# Designing a minibinder against a Lachnospiraceae phosphoesterase

Target sequence: MKILVISDTHGRDRRMERVLKQELPVDQVIHCGDVEGRDGYLRRLVPGPCCIVGGNCDYDPKLPPSVAFNLAGHRFFVTHGHRQGVNFGMESLLRIARENQADIVCFGHTHRPVFEQQEGIWLCNPGSLTFPRQMGRAFTYLVLEVDQNGVRGEIREAE

Starting binder: GTARFDALLAEFKRRAAAGEDLFDVLRQMEDQIGKLPDAVFENPDDPELSAARLKLVNDMYRAFVDQGLGEKADTIFKQLFGEELFAEILASQ

Here is the predicted structure of the unmutated complex.
């Protein structure tokens, strides 16, 4: 199954549109928060399942702070990460992932791409399509390929 | 523009002088401080914003170093403000 993960678009649609045009169709789209009012537009562009959580810049009560679901034999936990202090360490994020029996955590907030495994949990941050903070400041997103046998991921760059 | 940088720096310095834990201060101010780098990223050629950002981050970083918190401060400052700005802070020491 192919999953597109994006985050921290901060109300700027152009790179998000380009990424969707290039990567769709996918089995799941995940937006890890700070969508800043563009969640309705994103849902209109995605014909299939689309999970969107609220970030620290999102004030819409209809955006859930987190979502958990099963897909392809894996337990996903999706949160923006600001409540877990992800700029200050991964301890709280890993704790809530374990509480939700997640083996895949998708998060944002740091504006830095991450794809790595800690304590049997895949930590997945697509970075930002708008305000990247890592060296080089590439606009990034994440593509996951998941099945019963494992998880593969690739941080990709958008222009 | 720069008034928000000056106000945040003044608040940080006041709380540091009051003896508060600098990591707790930084955590509590994270939302306000985090938005400032994004504004400068959108306005890369504004020298007044760039100077205000540099002063804010440098003066906060120096407060951590002065308390012997350098190694842990380096990690968090890179995380919050980006590696390129942090490299500028180190070069300006």
């Amino acid at each position: 199954m192919k999953i597109l993960v994006i985050s921290d678009t901060h109300g700027r649609d152009r790179r998000m549109e380009r990424v969707l045009k290039q990567e769709l169709p996918v089995d799941q789209v995940i937006h890890c928060g700070d969508v800043e009012g563009r969640d309705g537009y994103l849902r209109r562009l995605v014909p299939g399942p689309c999970c969107i959580v609220g970030g620290n810049c999102d004030y819409d009560p209809k955006l859930p702070p987190s979502v958990a679901f099963n897909l392809a034999g894996h337990r996903f936990f999706v949160t923006h990460g600001h409540r877990q202090g992800v700029n200050f360490g991964m301890e709280s994020l890993l704790r809530i992932a374990r509480e939700n029996q997640a083996d895949i955590v998708c998060f944002g907030h740091t504006h830095r791409p991450v794809f790595e495994q800690q304590e049997g949990i895949w930590l997945c941050n697509p970075g930002s399509l708008t305000f990247p903070r890592q060296m080089g400041r590439a606009f990034t997103y994440l593509v996951l390929e998941v099945d019963q046998n494992g998880v593969r991921g690739e941080i990709r760059e958008a222009e | 523009g720069t008034a928000r940088f000056d106000a945040l720096l003044a608040e940080f310095k006041r709380r540091a002088a009051a003896g508060e834990d600098l990591f707790d201060v930084l955590r509590q101010m994270e939302d306000q401080i985090g938005k400032l780098p994004d504004a400068v990223f959108e306005n890369p050629d504004d020298p007044e914003l760039s100077a205000a950002r540099l002063k804010l981050v440098n003066d906060m970083y120096r407060a951590f170093v002065d308390q012997g918190l350098g190694e842990k401060a380096d990690t968090i400052f890179k995380q919050l403000f980006g590696e390129e700005l942090f490299a500028e802070i180190l070069a300006s020491q």

All structures and binding outcomes here are predictions, with no experimental measurements behind them.

## Step 1: R27V/D38N

The binder is changed by R27V/D38N, and predicted binding is impaired. In the starting design, R27 rests against target F88, while D38 lies on target F131 and forms a salt bridge with target R133. The variant has no reliable modelled pose. Shortening one side chain and neutralizing the other could each cost grip, but their effects cannot be separated. The starting sequence remains the working design.

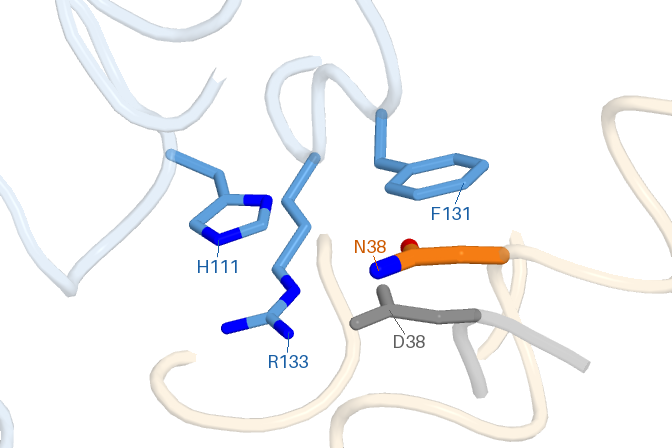
D38N near target H111, F131 and R133, with the old side chain gray, the new one orange and target residues blue. Throughout, dashed lines are the polar contacts of just the one model drawn; a bond that most other predictions lack is treated as absent in the text.

## Step 2: L80F/E83D

Swap in L80F/E83D and the binder is predicted to bind about as well as the working design. In helix 4, L80 touches target N87 and F88, whereas F80 touches only N87. In helix 5, D83 keeps the glutamate's salt bridge to target R112 and contact with M135, adding packing on Q134 and hydrogen bonds to the backbone of R133 and M135. A gain and a loss may be cancelling. The pair is not kept.

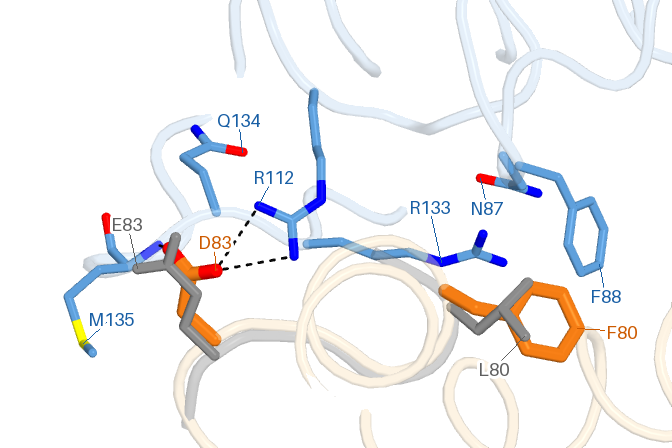
E83D and L80F with target N87, F88, R112, R133, Q134 and M135.

## Step 3: E83D

For the E83D variant, the interface is predicted to bind far better. D83 again holds target R112, packs on Q134 and M135, and adds hydrogen bonds to the backbone of R133 and M135. Aspartate is one methylene shorter than glutamate, which probably lets the binder's main chain approach this loop without giving up the salt bridge. The result also suggests that L80F offset the benefit in step 2. E83D enters the working design.

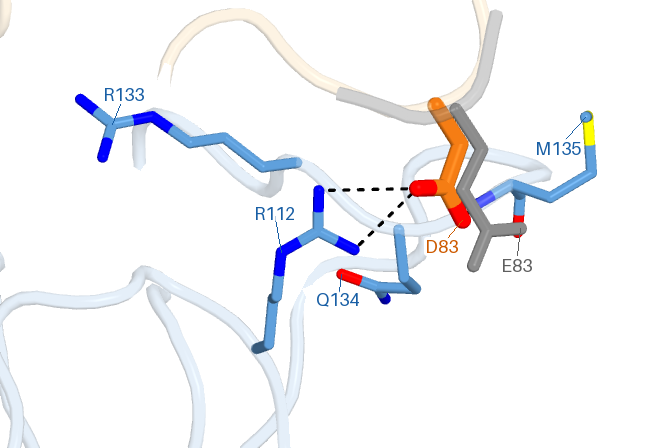
E83D with target R112, R133, Q134 and M135.

## Step 4: D38V/E84W

With D38V/E84W, the binder is expected to bind far more weakly than the working design. V38 touches target F131, as D38 does. W84 still lies against target R137 but gives up the glutamate's salt bridge to it, the hydrogen bond to the G136 backbone and the contact with M135. Binder D31 and G34 also lose hydrogen bonds. Removing acids from an arginine-rich site is a plausible cause, and both changes are dropped.

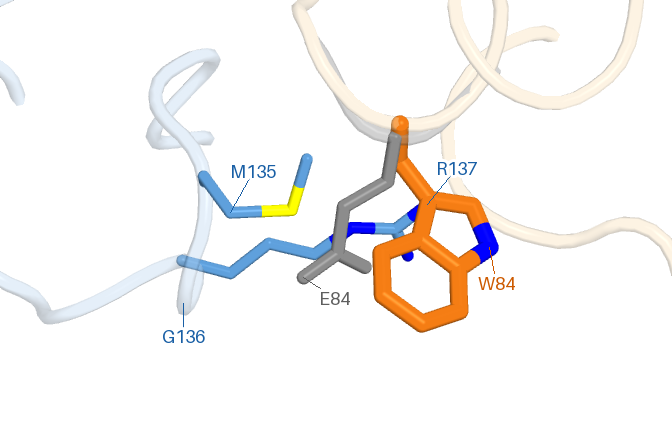
E84W with target M135, G136 and R137.

## Step 5: D38I/D83E

Changing the binder by D38I/D83E brings a large predicted impairment. The changes put a branched hydrocarbon where D38 meets target F131 and undo the gain of step 3. No dependable pose emerges, so the new contacts are unknown and the share of D38I is unclear. The working design stands.

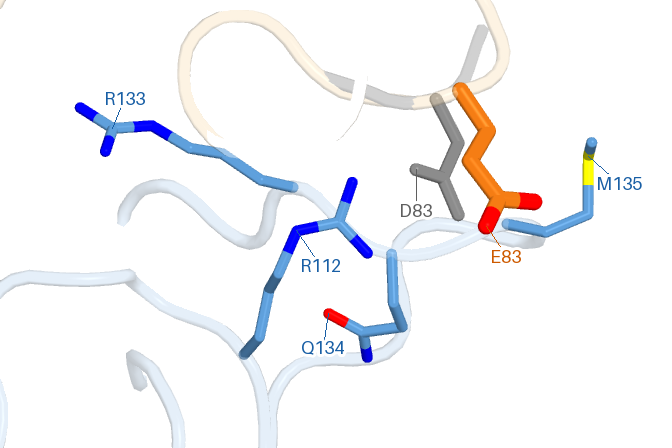
D83E with target R112, R133, Q134 and M135.

## Step 6: P37A/Q79N

Swap in P37A/Q79N and the binder ends up far stronger in the prediction. Like Q79, N79 packs on target N87 and hydrogen-bonds to R112, but the shorter amide also bonds to the N87 backbone. Binder L80 picks up contact with target F88. Residue 37 only grazes target R133 either way, though replacing proline with alanine could steady helix 2. Either change may be responsible, and both are carried forward.

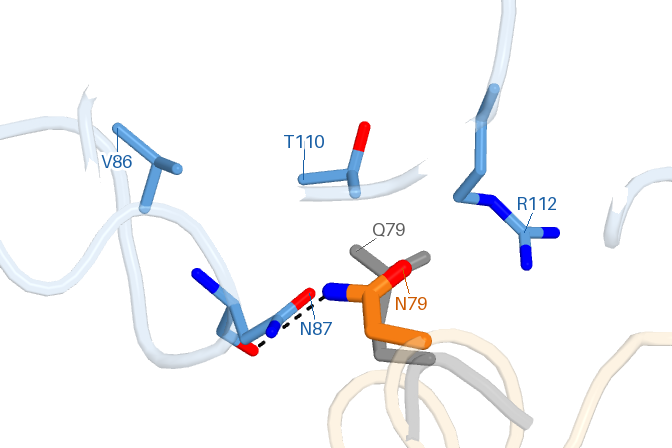
Q79N with target V86, N87, T110 and R112.

## Step 7: L26W

For the L26W variant, modelled binding is far worse. Both leucine and tryptophan lie against target F88, but the surroundings shift: binder F23 gains contact with F88, E30 loses it, and L80 comes away from both N87 and F88. The large indole seems to disrupt the way the binder cradles this ring. L26 stays.

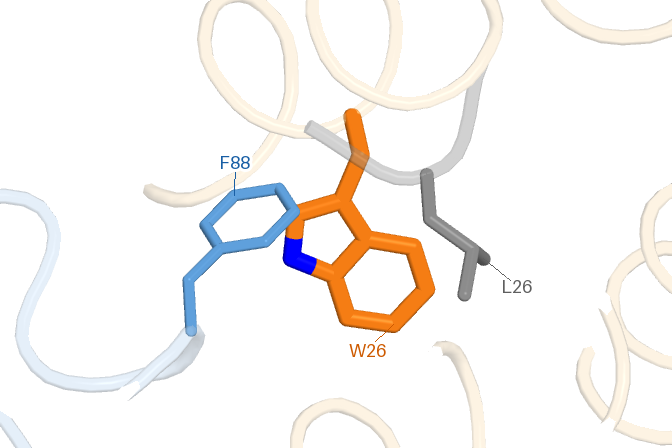
L26W with target F88.

## Step 8: D83Y

With D83Y, the binder is predicted to bind far more weakly than the working design. Of the aspartate's partners, tyrosine keeps only target M135, giving up the R112 salt bridge and the hydrogen bonds to the loop backbone. Binder E84 also stops packing on target R137. A bulky, neutral ring appears a poor substitute for a compact acid here, and D83 is retained.

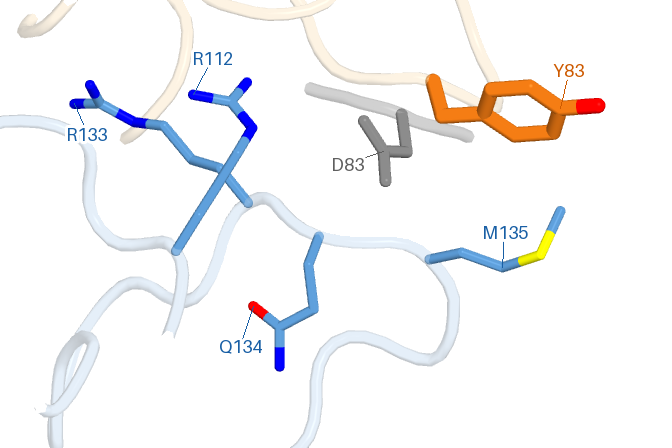
D83Y with target R112, R133, Q134 and M135.

## Step 9: L80F

The binder is changed by L80F alone, and the computed result is a large loss of binding. F80 touches target N87 and F88 just as leucine does, while binder E30 loses its contact with F88 and packs on target H109. These modest shifts do not fully explain the drop. Together with step 2, it suggests that the larger, rigid ring fits less well. L80 stays.

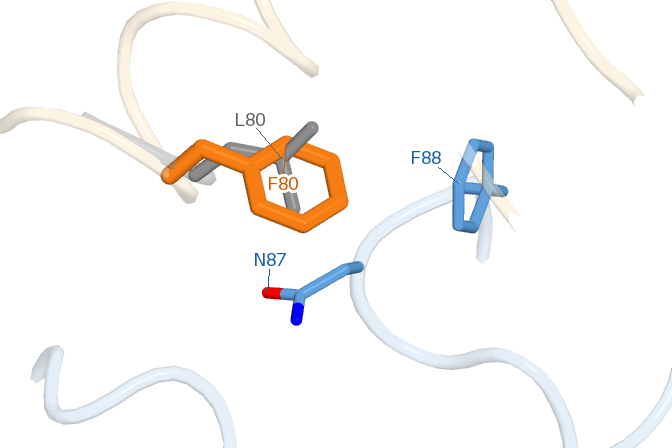
L80F with target N87 and F88.

## Step 10: E30D/R53Q

Swap in E30D/R53Q and predicted binding becomes stronger. D30 retains the glutamate's hydrogen bonds to target N87 and H109 and its packing on F88. Residue 53, in helix 3, has no lasting target contact before or after. Binder K35 now rests on target C57 and hydrogen-bonds to Y59. The shorter acid may seat helix 2 more closely, but R53Q could also contribute indirectly. Both join the working design.

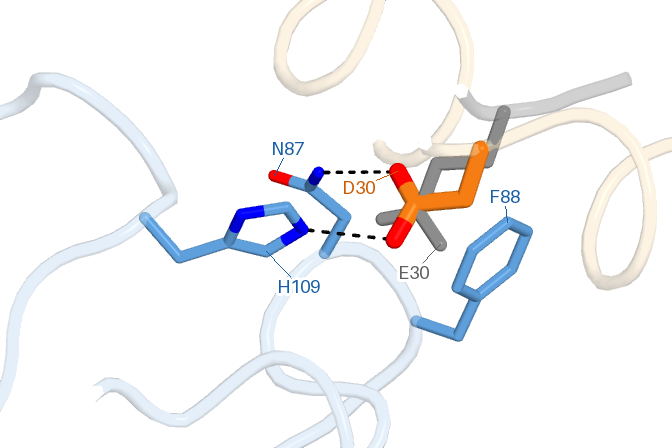
E30D with target N87, F88 and H109.

## Step 11: R27Y/L80S

For the R27Y/L80S variant, the interface is predicted to bind worse. Y27 takes over the arginine's contact with target F88. S80 only brushes target N87 and R133, where leucine sat against N87 and F88. Serine may be too small and polar to cover this patch, although the tyrosine could share the cost. Neither is kept.

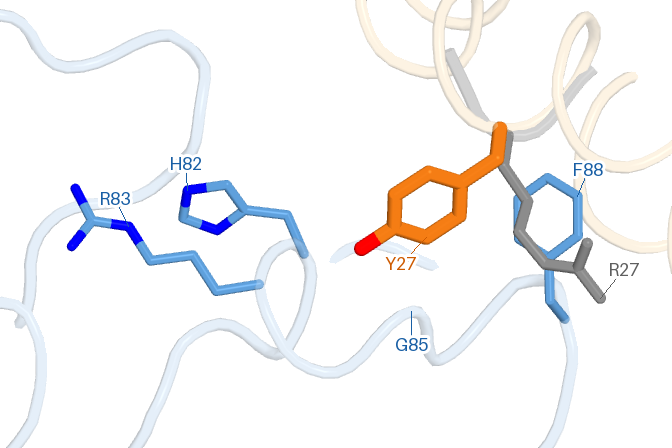
R27Y with target H82, R83, G85 and F88.

## Step 12: R27I/D83E

With R27I/D83E, the binder is expected to bind more weakly than the working design. I27 still meets target F88, and this time E83 reproduces the aspartate's salt bridge and hydrogen bonds. However, the backbone of binder K78 loses its hydrogen bond to target R112. The longer acid may displace that arginine, in keeping with the preference seen in step 3, though R27I is not tested alone. The working design is unchanged.

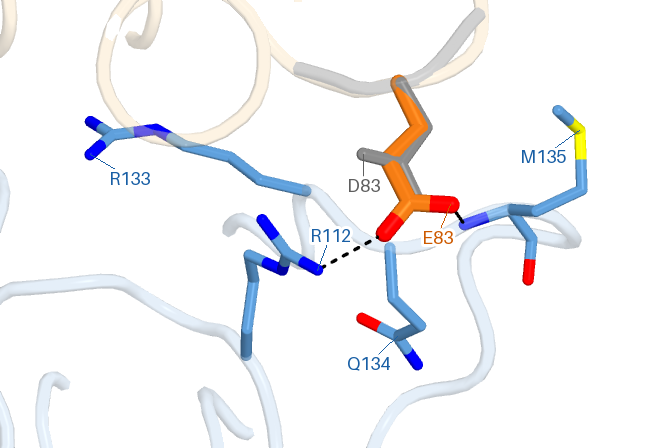
D83E with target R112, R133, Q134 and M135.

## Step 13: R27W/D83Y

The binder is changed by R27W/D83Y, and predicted binding falls sharply. W27 spreads beyond target F88 onto Q84 and G85. Y83 keeps the main-chain hydrogen bond to target R133 and the contact with M135, but target R112 loses both the salt bridge and its bond to binder K78. D83Y was already costly alone, and the tryptophan's wider contact does not rescue it. Both are discarded.

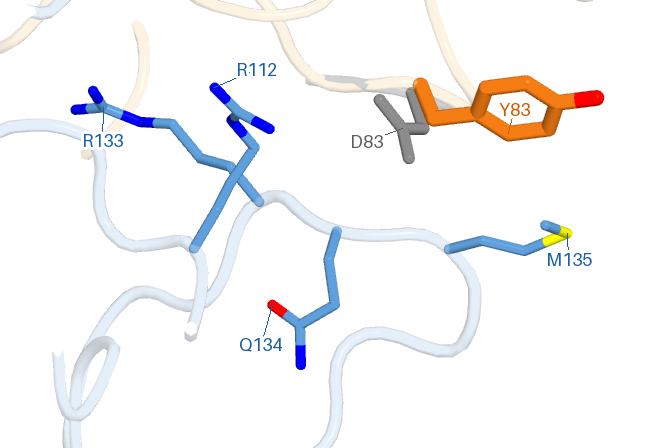
D83Y with target R112, R133, Q134 and M135.

## Step 14: E42N/D83W

Swap in E42N/D83W and the modelled binder ends up far weaker. N42 stays on target F131, but the glutamate's salt bridge to target R12 becomes a neutral hydrogen bond. W83 touches only target M135, and binder K78 again lets go of target R112. The tryptophan resembles the earlier tyrosine, so it probably accounts for part of the loss, leaving the cost of E42N uncertain. Neither is adopted.

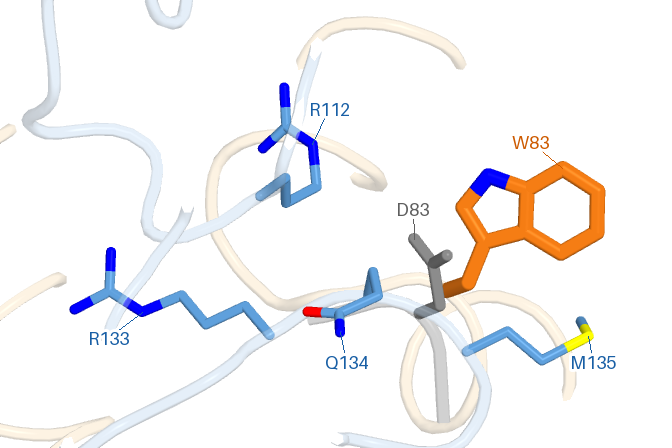
D83W with target R112, R133, Q134 and M135.

## Step 15: R27Y/N79K

For the R27Y/N79K variant, computed binding is far worse. Y27 keeps the contact with target F88 and adds G85. K79 still touches target N87 but lacks the asparagine's hydrogen bond to its backbone. Lysine also brings positive charge near target R112, which may be unfavorable, though the two changes are not separated. R27 and N79 remain.

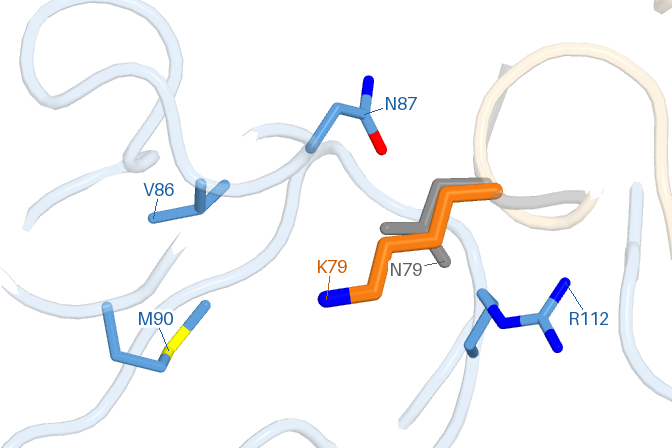
N79K with target V86, N87, M90 and R112.

## Step 16: K35L/D38E

With K35L/D38E, the binder is predicted to bind far more weakly than the working design. L35 makes no lasting target contact, whereas lysine reached C57 and Y59. E38 still lies on target F131, but it loses the R133 salt bridge and comes close to the like-charged target E36. The backbone of binder G34 also releases target R133. Keeping the charge seems insufficient when a longer side chain moves it elsewhere, although K35L may matter too. Both are dropped.

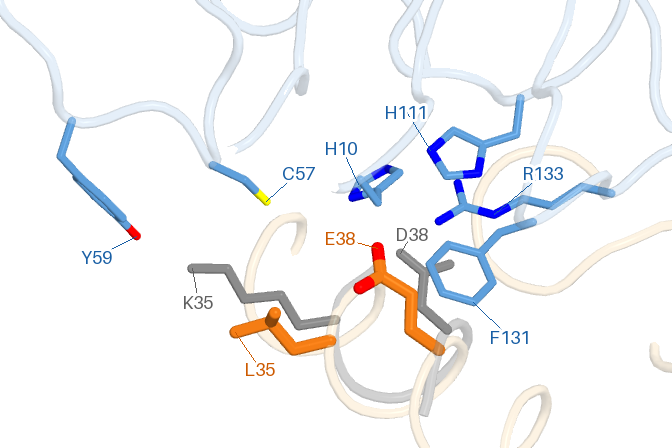
D38E and K35L with target H10, C57, Y59, H111, F131 and R133.

## Step 17: D30L

Changing the binder by D30L causes a large predicted impairment. The variant cannot be placed on the target with confidence. Leucine is similar in shape to aspartate, but its side chain cannot hydrogen-bond to target N87 or H109. Since glutamate and aspartate both make those bonds, the position probably needs a polar acceptor, even beside the hydrophobic target F88. D30 stays.

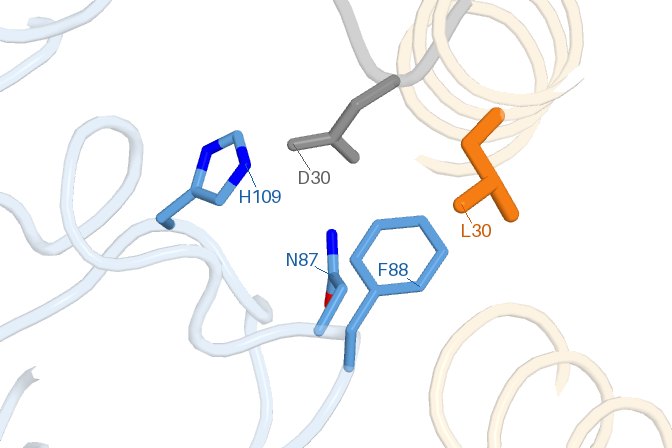
D30L, laid onto the earlier design's pose, with target N87, F88 and H109.

## Step 18: D83Y/E84R

Swap in D83Y/E84R and the binder is expected to end up far weaker. Y83 again keeps only target M135. R84 replaces the salt bridge to target R137 with a nearby like charge and loses the hydrogen bond to the G136 backbone. Repulsion probably adds to the cost of D83Y, though by how much is unclear. Neither change is kept.

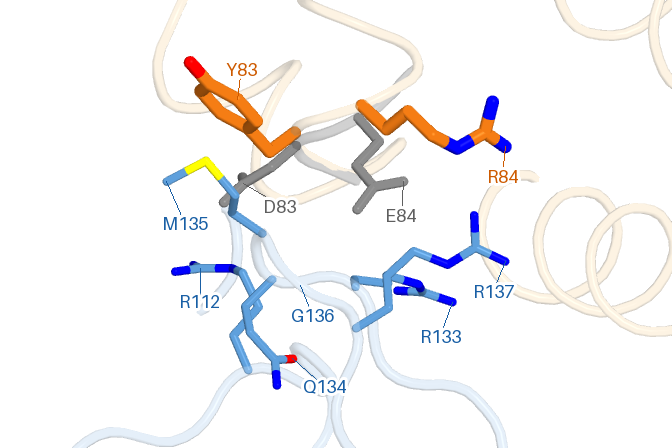
D83Y and E84R with target R112, R133, Q134, M135, G136 and R137.

## The final design and what the target wants

The best design is the one from step 10. It carries E30D/P37A/R53Q/Q79N/E83D and is predicted to bind far better than the start, with a confidently modelled interface.

Final binder: GTARFDALLAEFKRRAAAGEDLFDVLRQMDDQIGKLADAVFENPDDPELSAAQLKLVNDMYRAFVDQGLGEKADTIFKNLFGDELFAEILASQ

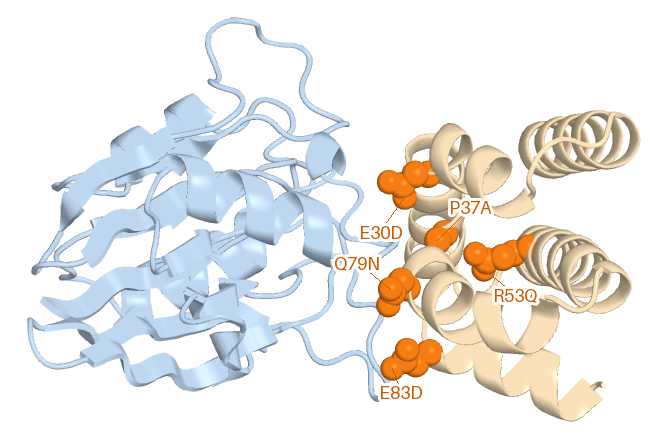
The final complex, with the target pale blue, the binder pale orange and side chains that differ from the start shown as orange spheres.

The predictions favor acids facing the target's arginine-bearing loops. Binder D83 pairs with target R112, E84 with R137, D38 with R133 and E42 with R12. Position 83 has the clearest support, with aspartate preferred over glutamate and aromatic rings faring poorly. The other pairings rest on combined changes and are less certain.

Around target N87, the predictions favor short polar side chains: binder D30 bonds to N87 and H109, and N79 to the N87 backbone. Both arrived with a second change, so the advantage of shortness is an inference. Binder D31 and K35 add hydrogen bonds to target N56 and Y59, while the main chain at G34 and K78 holds target R133 and R112.

Hydrophobic contact is favored at a moderate size around target F88, where binder L26 and L80 sit alongside R27 and I76. No variant replacing R27 improves on the working design. Binder F41 covers a second patch, formed by target F131, P132, R137 and F139.

The predictions argue against larger aromatics at binder positions 26, 80 and 83, and against leucine at 30. More tentatively, they disfavor positive charge at 79 or 84, serine at 80, and lengthening or neutralizing D38.